Engineer: The target is a DUF1857 domain-containing protein from Gammaproteobacteria.

Target sequence: MASPFRHEHLVRINDPTIERSMWLTRRQLWNGLRHTVLSPQAMDESIDEASVIENADGTLQREIRRGPTTATDEVRLVTGHSLTICADSRGQFCGSTLTIRIEEPAPEMLFVRFTYEVVGIDDECTEEEDNARRSAYQAYDIERVREARLHARSRGH

Starting binder: GIRELADKIKALLEANGEPKAQLKASALVFVKQDPHNVGDVMMILKEIKEIAREKGDKSLLSLAEEFERLIR

Predicted starting complex, target first:
Amino acid sequence: MASPFRHEHLVRINDPTIERSMWLTRRQLWNGLRHTVLSPQAMDESIDEASVIENADGTLQREIRRGPTTATDEVRLVTGHSLTICADSRGQFCGSTLTIRIEEPAPEMLFVRFTYEVVGIDDECTEEEDNARRSAYQAYDIERVREARLHARSRGH
Amino acid sequence: GIRELADKIKALLEANGEPKAQLKASALVFVKQDPHNVGDVMMILKEIKEIAREKGDKSLLSLAEEFERLIR
């Protein structure tokens, strides 16, 4: 029985040491994060084409092409709170997820918690390989936050 | 397969004096197993190909292109 891979990364959004003009509201943060899922090319130069369709139940079905590969996923949204990206529900990665959750332990103290869970991974890797994978996730999370901030500022929300 | 090719790429990155890229390349081994990893791999391969072109290392470029074909 292979254990699923799990990784968490907490990113501070409103840092008390930065100017208040750079702070986001929960609504601004949500709209920015949502934008990175609806328009994933905004944050990821490796994506050549993306198609996003809203299902009747409010979930999104995405098809993302990077060169010769095409991946599909489903996104579940809890407005103002979380986004859960579920890898290809019909493929070998069924059950693998990325959850992007807004946390606010004190008023205006906004954080985003990124939680990765991957099923079906072979169990052997080196510490260096594992660290590299986690570092790549964290860099991608930071890129998503940067695009969310840009979206929030450009829209004036 | 994937691991052997990643090891060859890492060895050439080390030989070209690119330790940051070499460490990033350790993530290549997960490309077929981790649905969250494909975008990262494509960006890492893009960086590796840029390094190969800048250094004139045709072997590194060829390995990066071979790796790219494996994820197709």

Analyst: Every structure and binding outcome here is computed, not measured.

Engineer: Is A27R with D40E something I'd regret ordering, binding-wise?

Analyst: Probably; predicted binding gets much worse. Binder Ala27 in helix 2 and Asp40 in helix 3 rest against the target's Ala132 and Ala136, respectively. The variant has no reliable placement, perhaps because longer side chains crowd that target helix, though either change could be responsible.

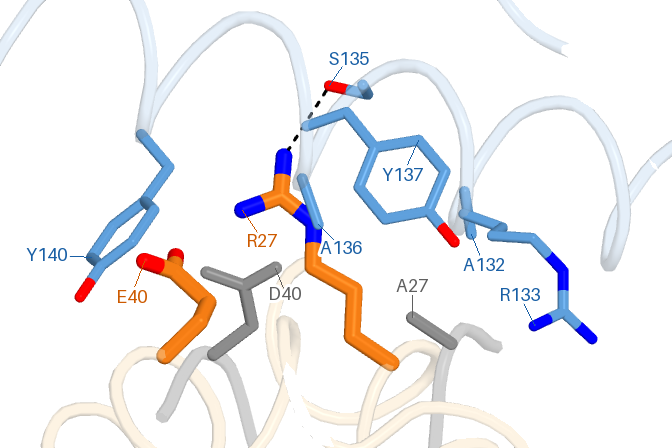
A27R and D40E near target Ala132 and Ala136, with old side chains gray, new ones orange and target residues blue. Here and below, any dashes link polar atoms that lie close in one sampled model; the discussion ignores those that don't recur across predictions.

Engineer: Tighter or looser binding after F30I and R72F?

Analyst: Much looser, as modelled, with no clear binding arrangement. Binder Phe30 in helix 2 lies across target Cys125, Glu129 and Arg133, while the binder's terminal Arg72 only grazes target Pro68 and Thr69. Losing the broad ring seems the likelier cause, but the pair cannot establish that.

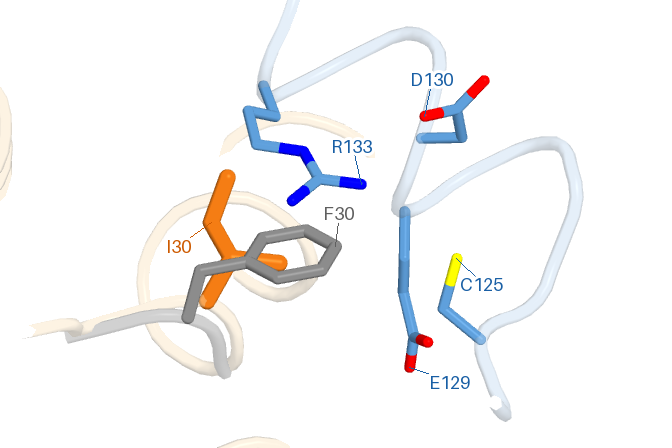
F30I overlaid on the earlier pose, near target Cys125, Glu129 and Arg133.

Engineer: Tell me what K24M with F30Q does to affinity for the target.

Analyst: It lowers predicted affinity sharply and leaves the docking uncertain. Binder Lys24 in helix 2 only brushes target Ala132. Glutamine at binder position 30 replaces an aromatic face with a polar amide, which may cover the target poorly.

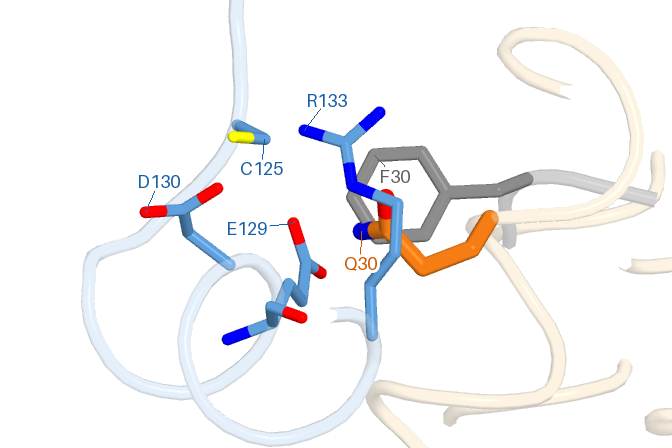
F30Q overlaid on the earlier pose, beside target Cys125, Glu129 and Arg133.

Engineer: Would I regret ordering S26Y with P35F?

Analyst: Probably; computed binding is far weaker, without a dependable pose. Binder Ser26 in helix 2 hydrogen-bonds to target Glu128, and binder Pro35, opening helix 3, meets target Ala87 and Phe93. Either site may lack room for a large aromatic ring.

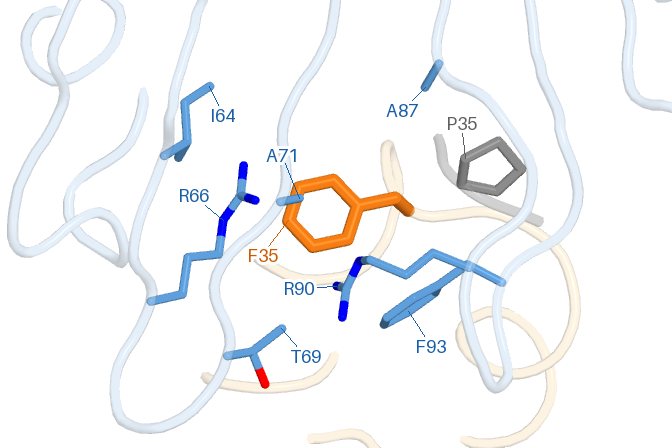
P35F among target Arg66, Ala87, Arg90 and Phe93.

Engineer: Tighter or looser with S26A and Q33F?

Analyst: Far looser in the prediction. Alanine removes the binder hydroxyl that bonds to target Glu128, while phenylalanine replaces the polar Gln33 in binder helix 2, beside target Asp122. Both changes may suit these acidic neighbours poorly, but the new contacts are too uncertain to read.

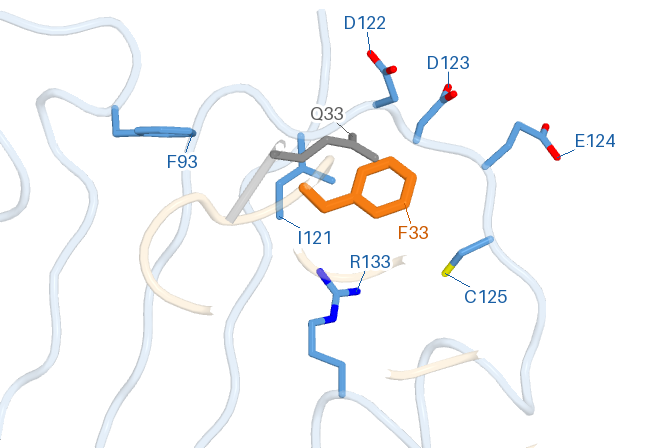
Q33F overlaid on the earlier pose, near target Ile121, Asp122 and Asp123.

Engineer: What do Q33Y and P35V do to affinity?

Analyst: They are predicted to lower it, and the binder's position becomes unclear. Tyrosine adds bulk where the binder met target Asp122. Valine removes the rigid proline next to target Ala87 and Phe93, possibly loosening the start of binder helix 3.

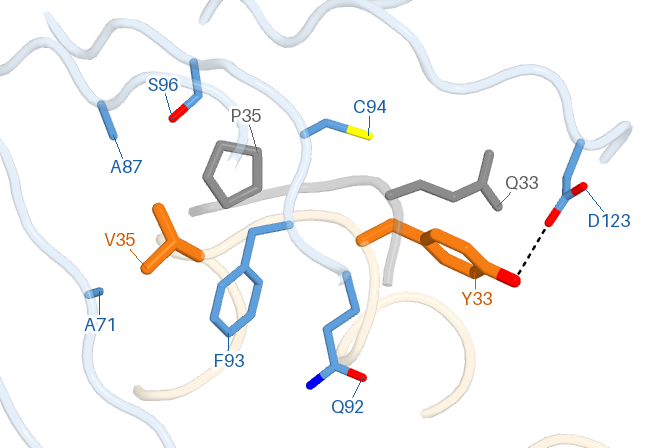
Q33Y and P35V with target Ala87, Phe93 and Asp123.

Engineer: Is G39D an order I'd regret?

Analyst: Probably; modelled binding gets worse, with no trustworthy placement. Binder Gly39 in helix 3 sits just within reach of target Asp44, Ser46 and Arg66. Aspartate adds bulk and negative charge, so crowding or repulsion from target Asp44 may outweigh any attraction to the arginine.

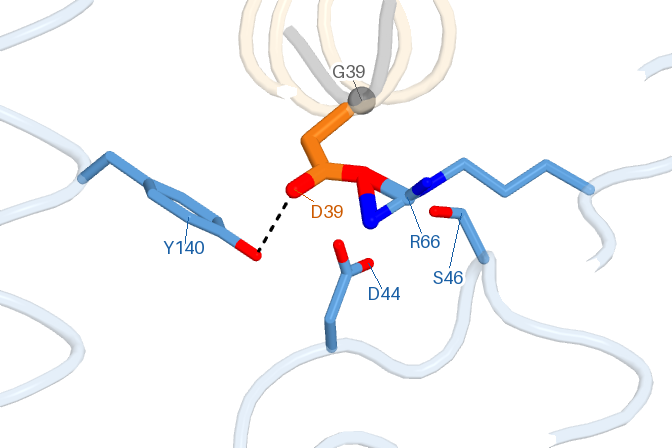
G39D beside target Asp44, Ser46, Arg66 and Tyr140.

Engineer: Tighter or looser after M42A?

Analyst: Looser, by prediction, and the docking is unresolved. Binder Met42 in helix 3 leans against Ser46 in a target loop. Alanine is probably too short to keep that contact.

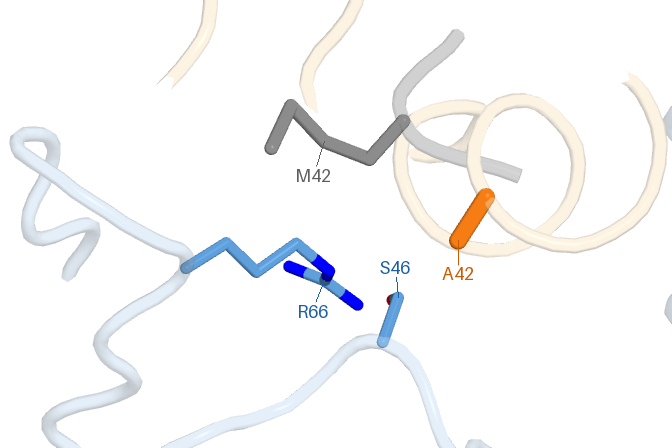
M42A near target Ser46 and Arg66.

Engineer: Tell me what Q22Y with N37V does to affinity.

Analyst: It raises predicted affinity greatly, and this becomes the working design. Neither binder Gln22 in helix 2 nor Asn37 in helix 3 had a steady target contact. Tyr22 now skims target Glu128, and Val37 still has none, so their own contacts explain little.

Elsewhere, binder Asp34 gains a salt bridge to target Arg133 and binder His36 a hydrogen bond to the backbone of target Glu117, while binder Pro35 leaves target Ala87. One or both changes may help by reseating the binder.

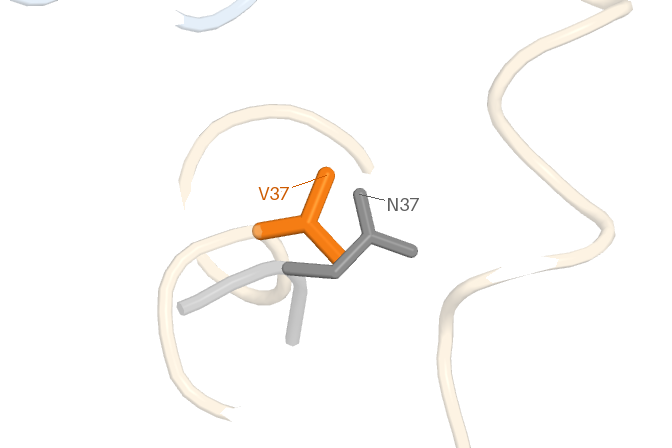
N37V, with no target residue close enough to be drawn.

Engineer: Would I regret adding F30M?

Analyst: Probably; expected binding falls steeply, and no convincing pose remains. This isolates binder Phe30, which covers target Cys125, Glu129 and Arg133. Methionine is hydrophobic too, so the site appears to need the ring's flat, rigid shape, consistent with the isoleucine and glutamine variants.

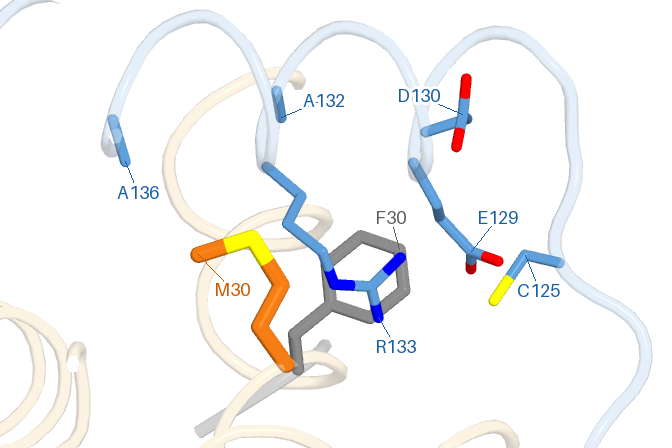
F30M facing target Cys125, Glu129 and Arg133.

Engineer: Tighter or looser with V29R and G39N?

Analyst: Much looser, as computed. In binder helix 2, Arg29 keeps valine's contact with target Glu129, adds a salt bridge to it and hydrogen-bonds to the backbone of target Glu124. Binder Asn39, where glycine made only faint contact, meets target Asp44 and hydrogen-bonds to target Arg66 and Tyr140. These gains don't explain the loss, though burying polar groups can cost more than their bonds repay.

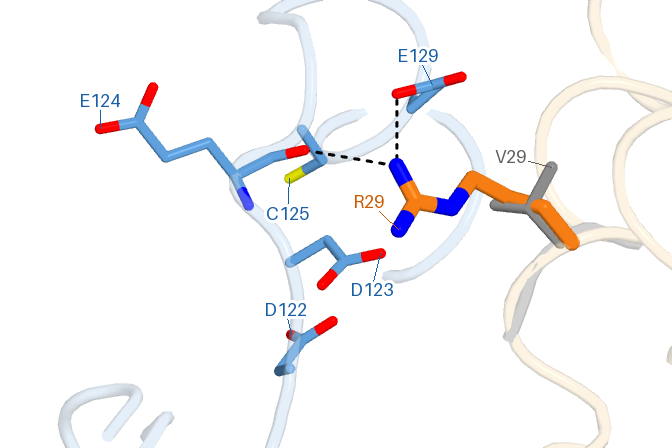
V29R near target Glu124 and Glu129.

Engineer: What happens to affinity with S26A and M42L?

Analyst: It drops a long way in the prediction, leaving the complex poorly defined. Binder position 26 again loses its hydroxyl for target Glu128, and leucine reshapes the binder side chain facing target Ser46. Both variants containing S26A fare badly, but neither tests it alone.

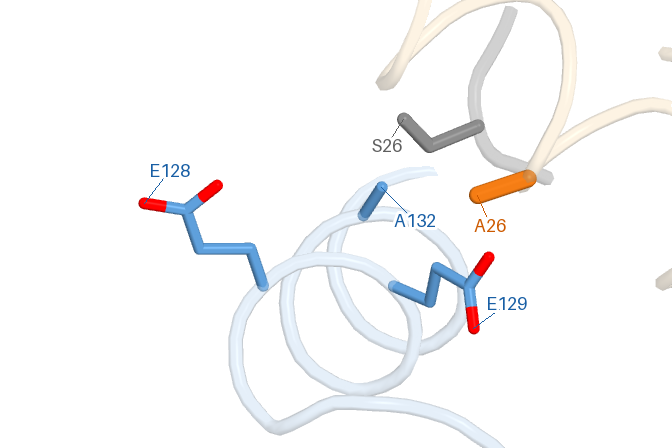
S26A beside target Glu128, Glu129 and Ala132.

Engineer: Is L23F something I'd regret ordering?

Analyst: No, it improves predicted binding and joins the working design. In binder helix 2, Leu23 touched target Glu128, whereas Phe23 lies along target Asn131, Ala132 and Ser135. The ring plausibly covers that helix better. Binder Gln33 also gains contact with target Asp123, while binder Ser26 loses its hydrogen bond to target Glu128, suggesting that bond is dispensable here.

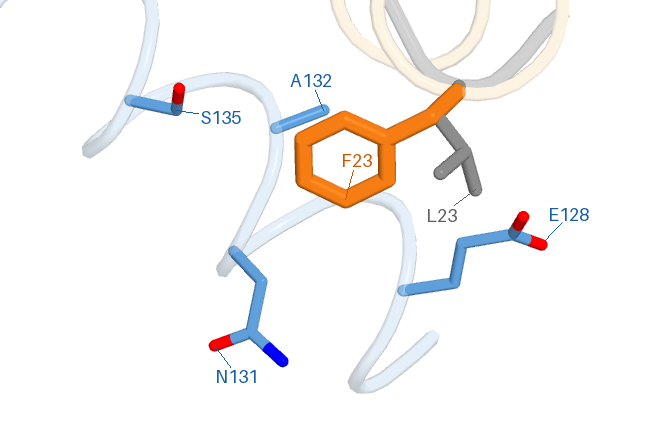
L23F with target Glu128, Asn131, Ala132 and Ser135.

Engineer: Tighter or looser after K10N and S26Y?

Analyst: The prediction is far looser, with no settled placement. Binder Lys10 in helix 1, originally salt-bridged to target Glu128, only grazes it in the working design. Binder Ser26 still nestles against target Glu128 and Glu129, so tyrosine may be too large, although losing the lysine could also matter.

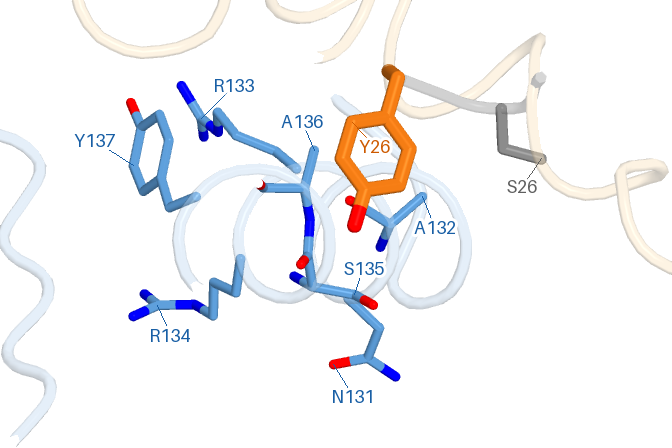
S26Y overlaid on the earlier pose, near target Asn131, Ala132 and Arg133.

Engineer: Tell me what K10V alone does to affinity.

Analyst: It lowers modelled affinity severely, and the pose becomes unreliable. Binder Lys10's slight contact with target Glu128 hardly explains that. Its positive charge may complement this acidic stretch, or it may support binder helix 1 better than valine or asparagine.

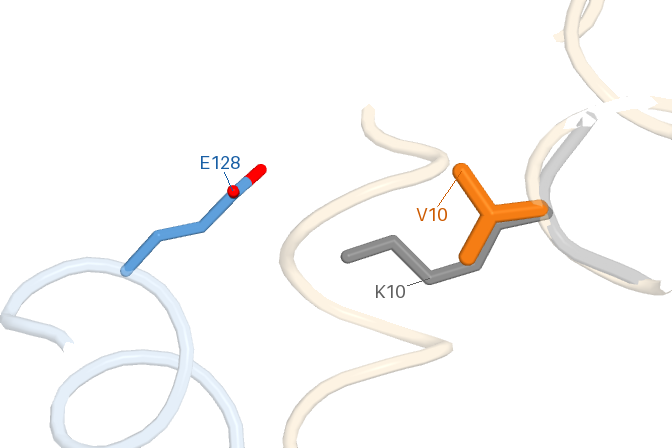
K10V overlaid on the earlier pose, with target Glu128.

Engineer: Would I regret ordering V37L with D40P?

Analyst: No, predicted binding improves greatly, and both enter the working design. Binder Val37 was just brushing target Tyr137; Leu37 sits against both it and target Arg133. Binder Pro40 keeps aspartate's contacts with target Ala136 and Tyr140. Longer reach and one less charge may suit this largely nonpolar patch, though the credit cannot be divided.

Nearby, binder Gln33 trades contact with target Asp123 for a backbone hydrogen bond to target Ser89. Binder Asp34 exchanges its salt bridge with target Arg133 for a hydrogen bond to target Ser96, and binder Pro35 shifts from target Phe93 to Ala87.

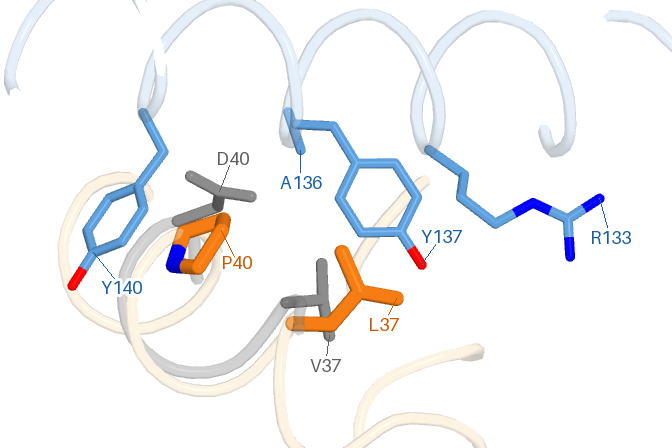
V37L and D40P with target Arg133, Ala136, Tyr137 and Tyr140.

Engineer: Tighter or looser after H36Q?

Analyst: Neither, really, as predicted, so the working design keeps His36. This helix 3 residue hydrogen-bonds to the backbone of target Ile85 and contacts target Ile85, Ser96, Thr97, Leu98 and Tyr116. Glutamine retains the bond and the Tyr116 contact, which may be the parts that matter most.

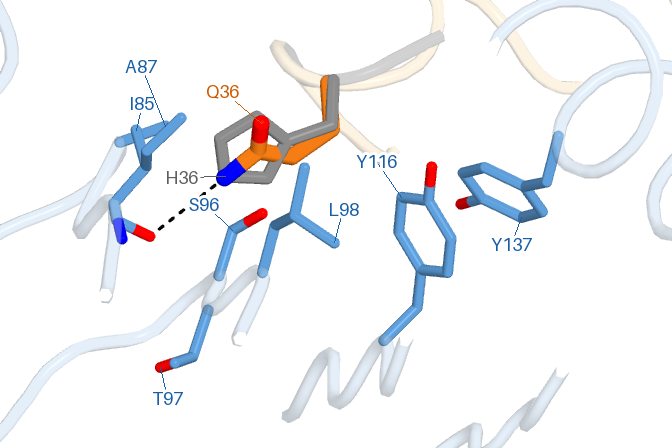
H36Q among target Ile85, Ser96, Thr97, Leu98 and Tyr116.

Engineer: What do V38I and M42I do to affinity?

Analyst: They leave computed affinity about the same, and neither is kept. In binder helix 3, Ile38 meets target Arg66 as valine did, and Ile42 meets target Ser46 as methionine did, although binder Lys46 loses its packing against target Glu45. Similar hydrophobic side chains seem to do similar jobs here.

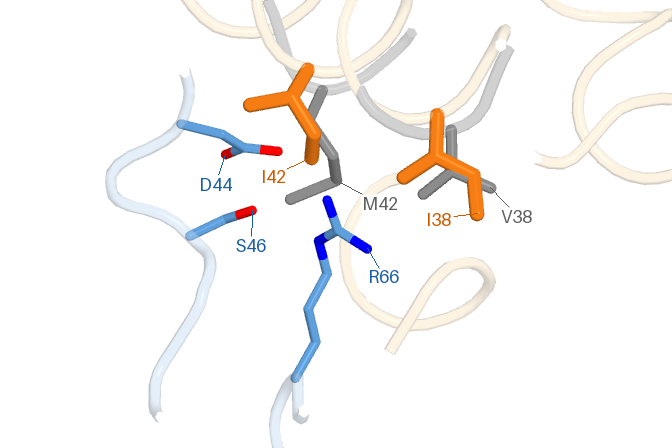
V38I and M42I near target Asp44, Ser46 and Arg66.

Engineer: Which design comes out best overall?

Analyst: The one carrying Q22Y, L23F, N37L and D40P. It is predicted to bind far better than the start, with a confidently modelled interface.

Its sequence: GIRELADKIKALLEANGEPKAYFKASALVFVKQDPHLVGPVMMILKEIKEIAREKGDKSLLSLAEEFERLIR

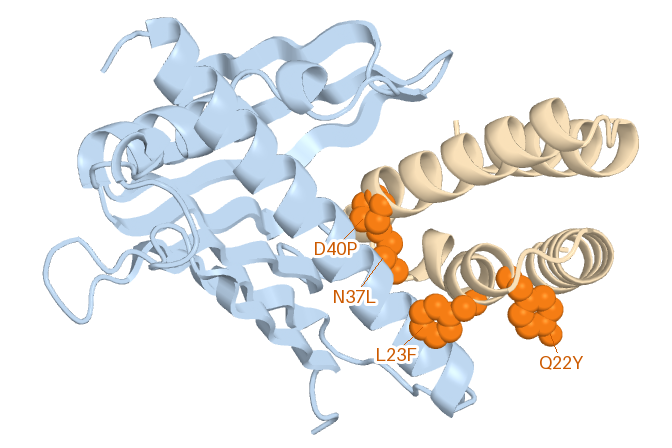
The whole final complex, with the target pale blue, the binder pale orange and side chains that differ from the start as orange spheres.

Engineer: What does this target want from a binder?

Analyst: The predictions favor hydrophobic coverage of the target helix running from Glu128 through Tyr140. On the binder, that means aromatic rings at 23 and 30, each supported by a single change, and Leu37 with Pro40, supported as a pair. Tyr22 also comes from a favorable pair, but its own role is unclear.

Around that core, they favor a hydrogen-bonding histidine or glutamine at binder position 36, facing the target's strands, and a hydrophobic side chain larger than alanine at 42. Binder Lys10 is best kept despite its slight contact. In the final model, binder Asp34 hydrogen-bonds to target Ser96 and Tyr137, and binder Arg3, Lys46 and Arg72 form salt bridges with target Glu129, Glu45 and Asp48, respectively.

The predictions disfavor losing the binder's Phe30 ring or putting aspartate in place of Gly39. On the less certain evidence of paired changes, they also favor keeping binder Ser26, Ala27, Gln33 and Pro35, avoiding bulkier replacements, and not adding polar side chains at 29 and 39 merely to gain hydrogen bonds.